# Designing an antibody against a V-type ATPase F subunit

A lone tyrosine sits in a loop beside a helical surface rich in charged side chains, with a few leucines among them. This is the site on the target, the F subunit of a vacuolar H+-transporting two-sector ATPase from Synergistota. The binder is an antibody Fv. Every structure and outcome here is a computed prediction, untested by experiment.

Target: MSSNVHKLRMAAVGDYESILPFQAVGAEPFFLSEGEQDKLRNLLLKFAREGYAVVFLLDTIFQEGKDLVAEINENYAVSIIPIPGVKGSTGVGVEAIRKSVEKAVGMDIFAVR

Starting design: VH: QVQLQESGPGLVKPSETLSLTCTVSGFSVTERSLHWVRQAPGKGLEWLGVIDEKGKTKYNTPFTSRLTISVDTSKNQFSLKLSSVTAADTAVYYCARQLSYYFDHWGQGTLVTVSS VL: EIVLTQSPDFQSVTPKEKVTITCRASQSEGVVVHWYQQKPDQSPKLLIKHAFMLASGIPSRFSGSGSGTDFTLTINSLEAEDAATYYCQQNVKGRVTFGQGTKLEIK

Numbering runs sequentially along each chain, not by an antibody scheme. Binder residues are marked VH or VL, and unmarked residues are the target's. Each trial edits the running best, initially the starting design.

## Trial 1

Q: What happens to affinity for the target when VH Y102F is introduced?

A: Predicted affinity falls sharply. In CDR-H3, VH Y102 rests against E71 and hydrogen-bonds to it. Phenylalanine lacks the hydroxyl, and no reliable complex is predicted. Keeping a bulky ring beside the carboxylate with no polar group to offer may be costly.

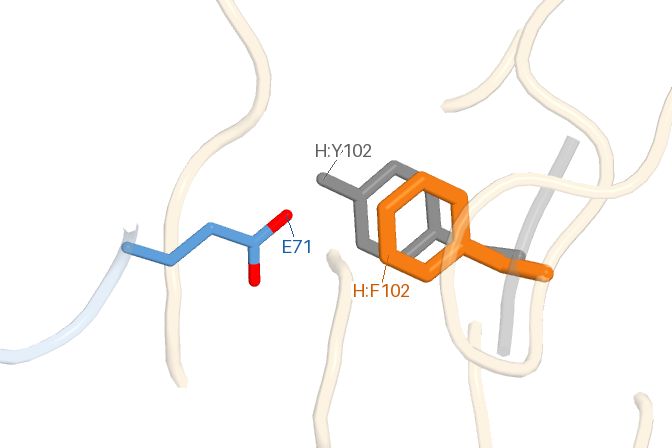
VH Y102F beside E71, with the old side chain gray, the new one orange and the target's residues blue. These views use one predicted model apiece and draw its polar contacts as dashes; only those that persist from model to model count as bonds in the text.

## Trial 2

Q: What consequence does VH S100R + VL G30H have for binding?

A: Modelled binding becomes much weaker. VH S100 in CDR-H3 only grazes D67, L68 and E71, while VL G30 in CDR-L1 makes a backbone hydrogen bond to R41. The edited binder cannot be placed with confidence. Arginine may crowd the interface, but the two edits' effects cannot be separated.

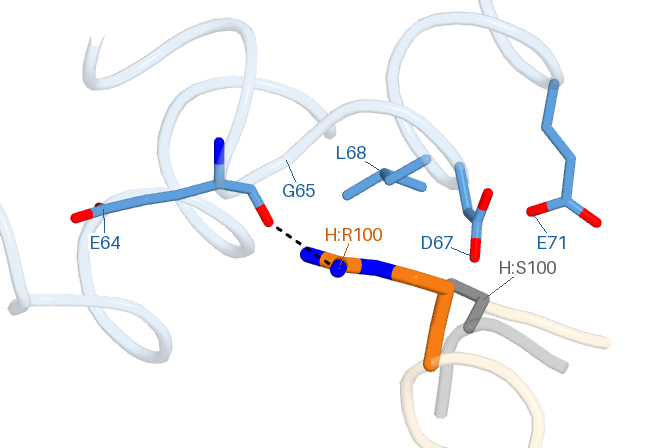
VH S100R near D67, L68 and E71.

## Trial 3

Q: Does VL F52Y give better affinity than the running best has?

A: No, predicted affinity is about equal, and the edit is not kept. VL F52 in CDR-L2 lies against L45, R49 and Y76. Tyrosine retains only the R49 contact, apparently at little cost.

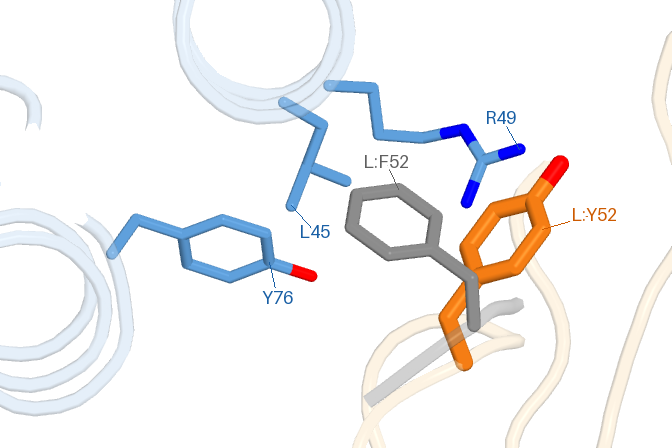
VL F52Y with L45, R49 and Y76.

## Trial 4

Q: Does VL E29Q + VL H50Y reduce binding to the target?

A: Yes, it greatly reduces predicted binding. VL E29 in CDR-L1 has no steady contact, whereas VL H50 in CDR-L2 nestles against L45 and L68 and hydrogen-bonds to E71. The variant has no dependable binding geometry. Tyrosine may fit the histidine's niche poorly, though neither edit is tested alone.

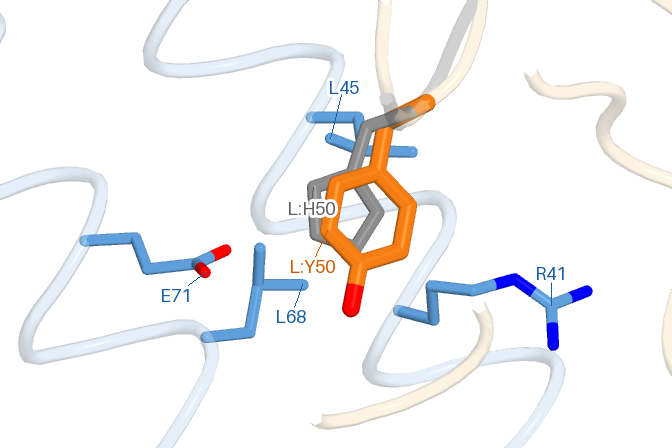
VL H50Y among R41, L45, L68 and E71.

## Trial 5

Q: Does VH S100Q + VL V32D improve binding to the target?

A: No, it makes computed binding far worse. VH S100 touches the target lightly, but VL V32 in CDR-L1 presses against R41 and L45. No convincing complex emerges after the edits. A charge beside L45 could be responsible, as could the longer glutamine.

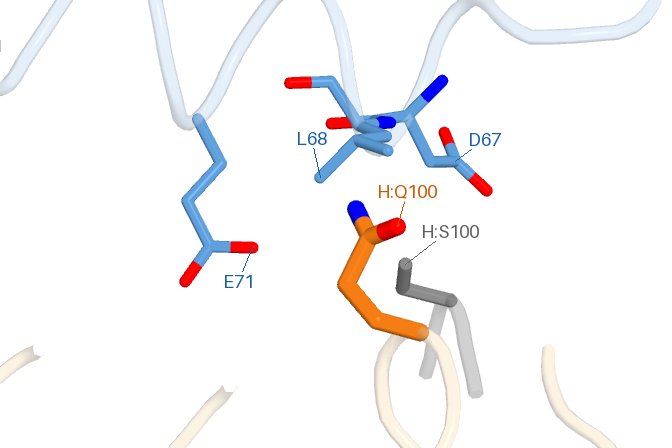
VH S100Q near D67, L68 and E71.

## Trial 6

Q: What happens to affinity when VL K49L is introduced?

A: Predicted affinity drops steeply. Although a framework residue, VL K49 forms a salt bridge with E71. Leucine cannot pair with that charge, which probably explains why the model finds no trustworthy placement.

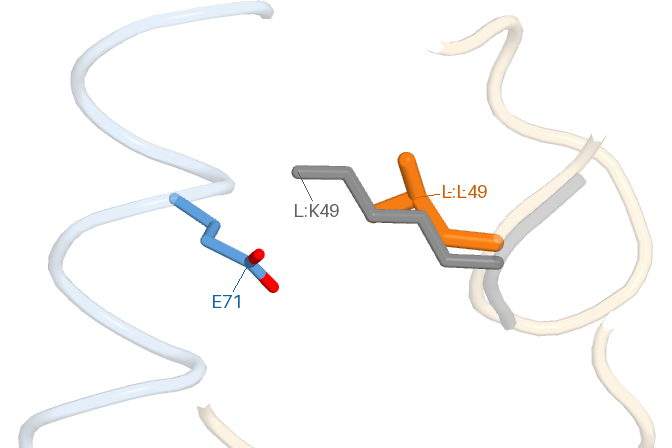
VL K49L beside E71.

## Trial 7

Q: What consequence does VH Y102T + VL N91S have for binding?

A: Predicted binding is essentially unchanged, so the running best stays. Threonine gives up the tyrosine's contacts with E71. In CDR-L3, serine loses the backbone hydrogen bond between VL N91 and R41, merely brushing D38 and R41. Meanwhile, VH S100 gains a hydrogen bond to the L68 backbone, which may compensate. The tyrosine is thus replaceable in this combination.

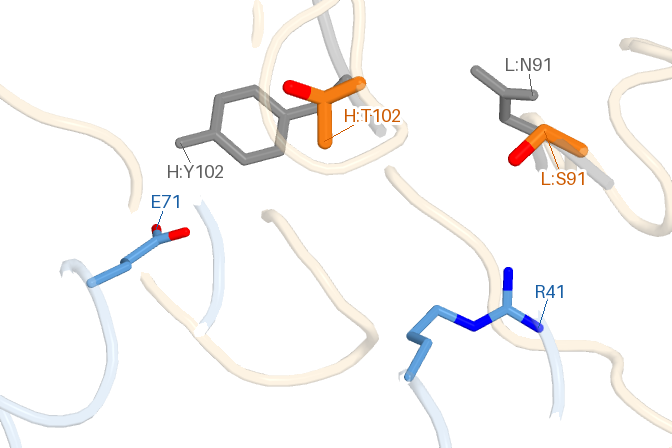
VH Y102T + VL N91S with R41 and E71.

## Trial 8

Q: Does VL F52I give better affinity than the running best has?

A: No, predicted affinity is poorer. Isoleucine keeps the contact with R49 but loses L45 and Y76. Tyrosine loses the same contacts without penalty, so they do not explain the result. A flat aromatic ring may suit the arginine better than a branched chain does.

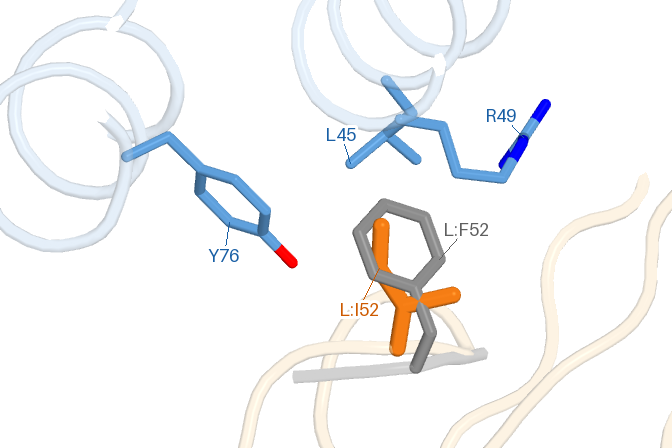
VL F52I with L45, R49 and Y76.

## Trial 9

Q: Does VL V92G reduce binding to the target?

A: No, modelled binding holds, though the edit is not adopted. VL V92 in CDR-L3 skims D38 and R41, and glycine skims only D38. Neighbouring VL N91 loses its backbone hydrogen bond to R41, suggesting that this bond is dispensable.

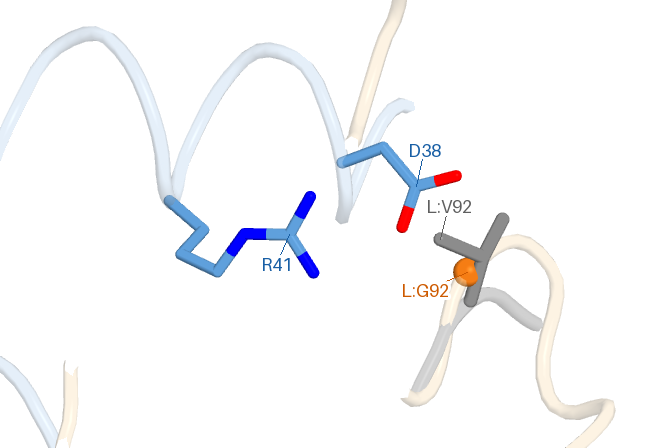
VL V92G near D38 and R41.

## Trial 10

Q: Does VH L99F improve binding to the target?

A: Yes, predicted binding improves, and this becomes the running best. VH L99 in CDR-H3 leans on D67 alone, while phenylalanine reaches both D67 and E71. The broader ring plausibly covers more of these side chains, which lie one helical turn apart.

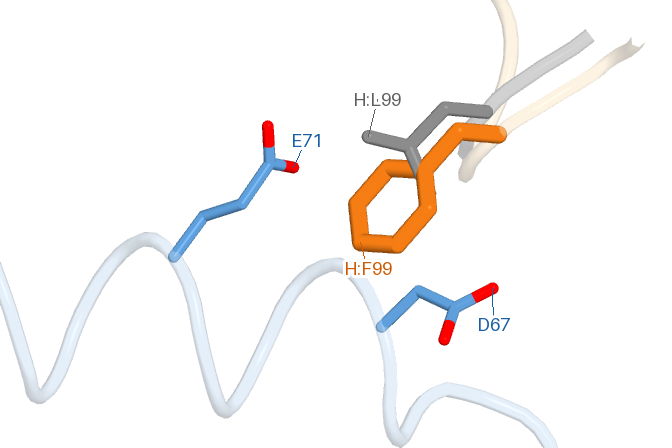
VH L99F with D67 and E71.

## Trial 11

Q: What happens to affinity when VL F52I + VL N91D is introduced?

A: Computed affinity falls. Isoleucine again retains R49 while losing L45 and Y76, and aspartate preserves the backbone hydrogen bond to R41. The decline resembles that of VL F52I alone, so a negative charge near R41 seems to offer no rescue.

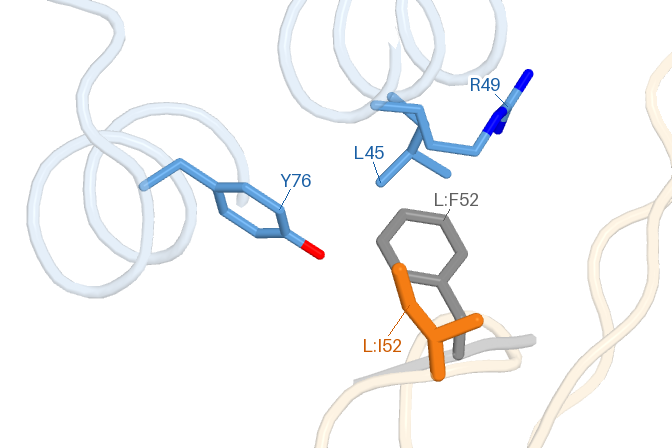
VL F52I beside L45, R49 and Y76.

## Trial 12

Q: What consequence does VH Y101W have for binding?

A: Predicted binding becomes stronger, and the edit joins VH L99F in the running best. VH Y101 in CDR-H3 lies against R41 and hydrogen-bonds to the Q37 backbone. Tryptophan spreads across Q37, R41 and L68 and hydrogen-bonds to D38 instead. Its larger ring probably helps by covering both the arginine and the nonpolar leucine.

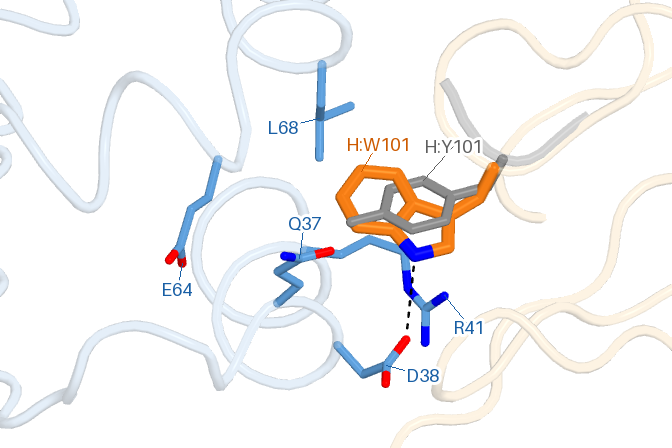
VH Y101W among Q37, D38, R41 and L68.

## Trial 13

Q: Does VL V32H give better affinity than the running best has?

A: No, expected affinity is far poorer. Histidine keeps valine's contacts with R41 and L45 and even adds a hydrogen bond to N42, so the contacts leave the loss unexplained. Together with the earlier aspartate variant, this suggests a preference for a small nonpolar side chain.

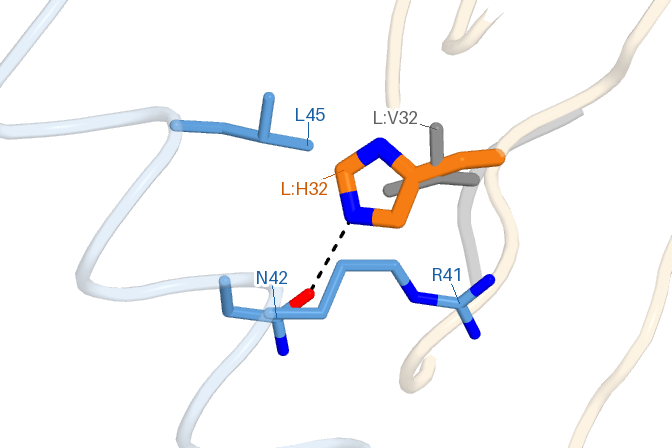
VL V32H with R41, N42 and L45.

## Trial 14

Q: Does VL V31W reduce binding to the target?

A: Yes, it reduces predicted binding. VL V31 in CDR-L1 hardly reaches R41 and N42. Tryptophan settles against N42, but VH S100 loses a backbone hydrogen bond to D67. Bulk here may shift the binder enough to disturb the other chain's fit.

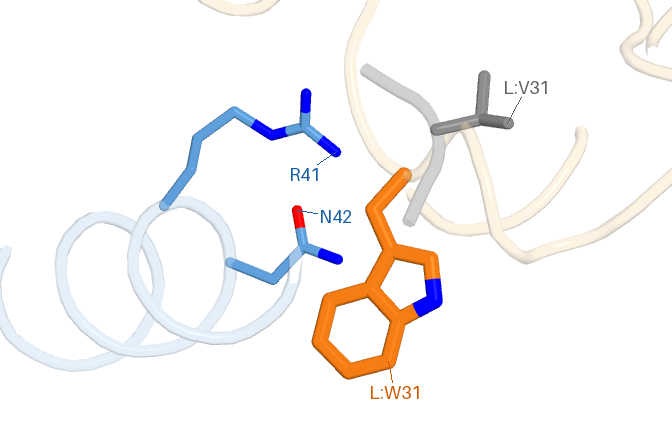
VL V31W near R41 and N42.

## Trial 15

Q: Does VL G30Y + VL V31I improve binding to the target?

A: Yes, modelled binding improves, and both edits enter the running best. Tyrosine preserves glycine's backbone hydrogen bond to R41 and adds packing against D38, K39 and N42. Isoleucine, like valine, only brushes R41 and N42. The new contacts point toward the tyrosine, whose polar-tipped ring could suit this surface, but neither edit is isolated.

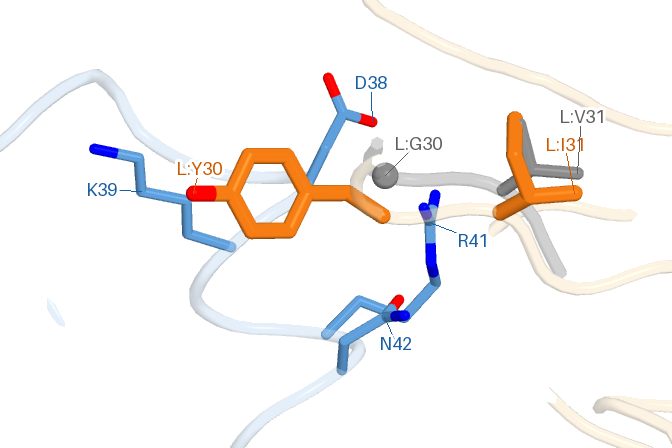
VL G30Y + VL V31I with D38, K39, R41 and N42.

## Trial 16

Q: What happens to affinity when VL Y30I is introduced?

A: Predicted affinity holds steady, and the running best keeps its tyrosine. Isoleucine retains the K39 contact and the backbone hydrogen bond to R41 but gives up D38 and N42. VH W101 regains a hydrogen bond to D38, perhaps offsetting the loss. An aromatic ring appears optional here.

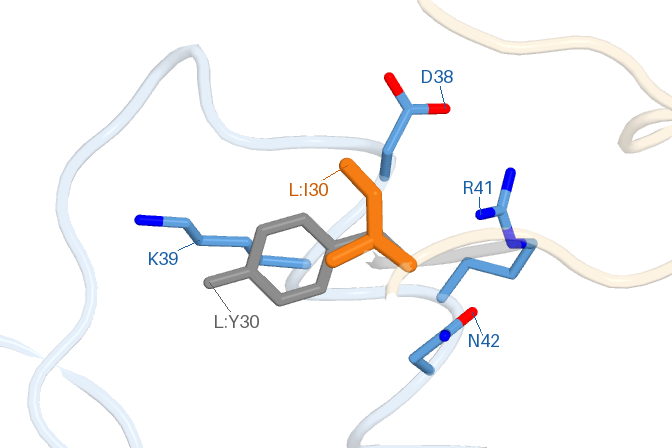
VL Y30I with D38, K39, R41 and N42.

## The overall best

The best design comes from trial 15 and carries VH L99F + VH Y101W + VL G30Y + VL V31I. It is predicted to bind far better than the starting design, with a confidently modelled interface.

Final design: VH: QVQLQESGPGLVKPSETLSLTCTVSGFSVTERSLHWVRQAPGKGLEWLGVIDEKGKTKYNTPFTSRLTISVDTSKNQFSLKLSSVTAADTAVYYCARQFSWYFDHWGQGTLVTVSS VL: EIVLTQSPDFQSVTPKEKVTITCRASQSEYIVVHWYQQKPDQSPKLLIKHAFMLASGIPSRFSGSGSGTDFTLTINSLEAEDAATYYCQQNVKGRVTFGQGTKLEIK

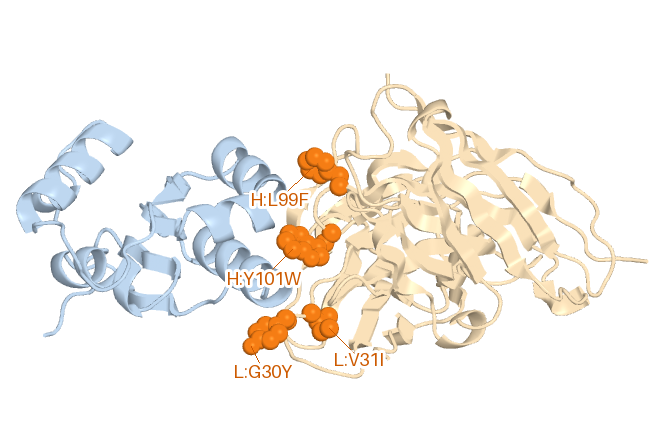
The whole final complex, with the target pale blue, the binder pale orange and side chains that differ from the start as orange spheres.

## What this target wants

Around D67 and E71, the predictions favor positive charges and hydrogen-bond donors. VH R32 pairs with D67 and VL K49 with E71, while VH S100, VH Y102 and VL H50 hydrogen-bond to E71. They also favor broad rings in CDR-H3: phenylalanine at VH 99 over the two acids, and tryptophan at VH 101 across Q37, R41 and L68.

On the light chain, they favor a small nonpolar residue at VL 32 against R41 and L45, and an aromatic one at VL 52 against R49. Tyrosine or isoleucine serves at VL 30 near K39, alongside isoleucine at VL 31. VL 91 and VL 92 appear more tolerant.

The predictions disfavor leucine at VL 49, phenylalanine at VH 102, histidine at VL 32, tryptophan at VL 31 and isoleucine at VL 52. Enlarging VH S100 or VL H50 also looks risky, though that evidence comes only from paired edits.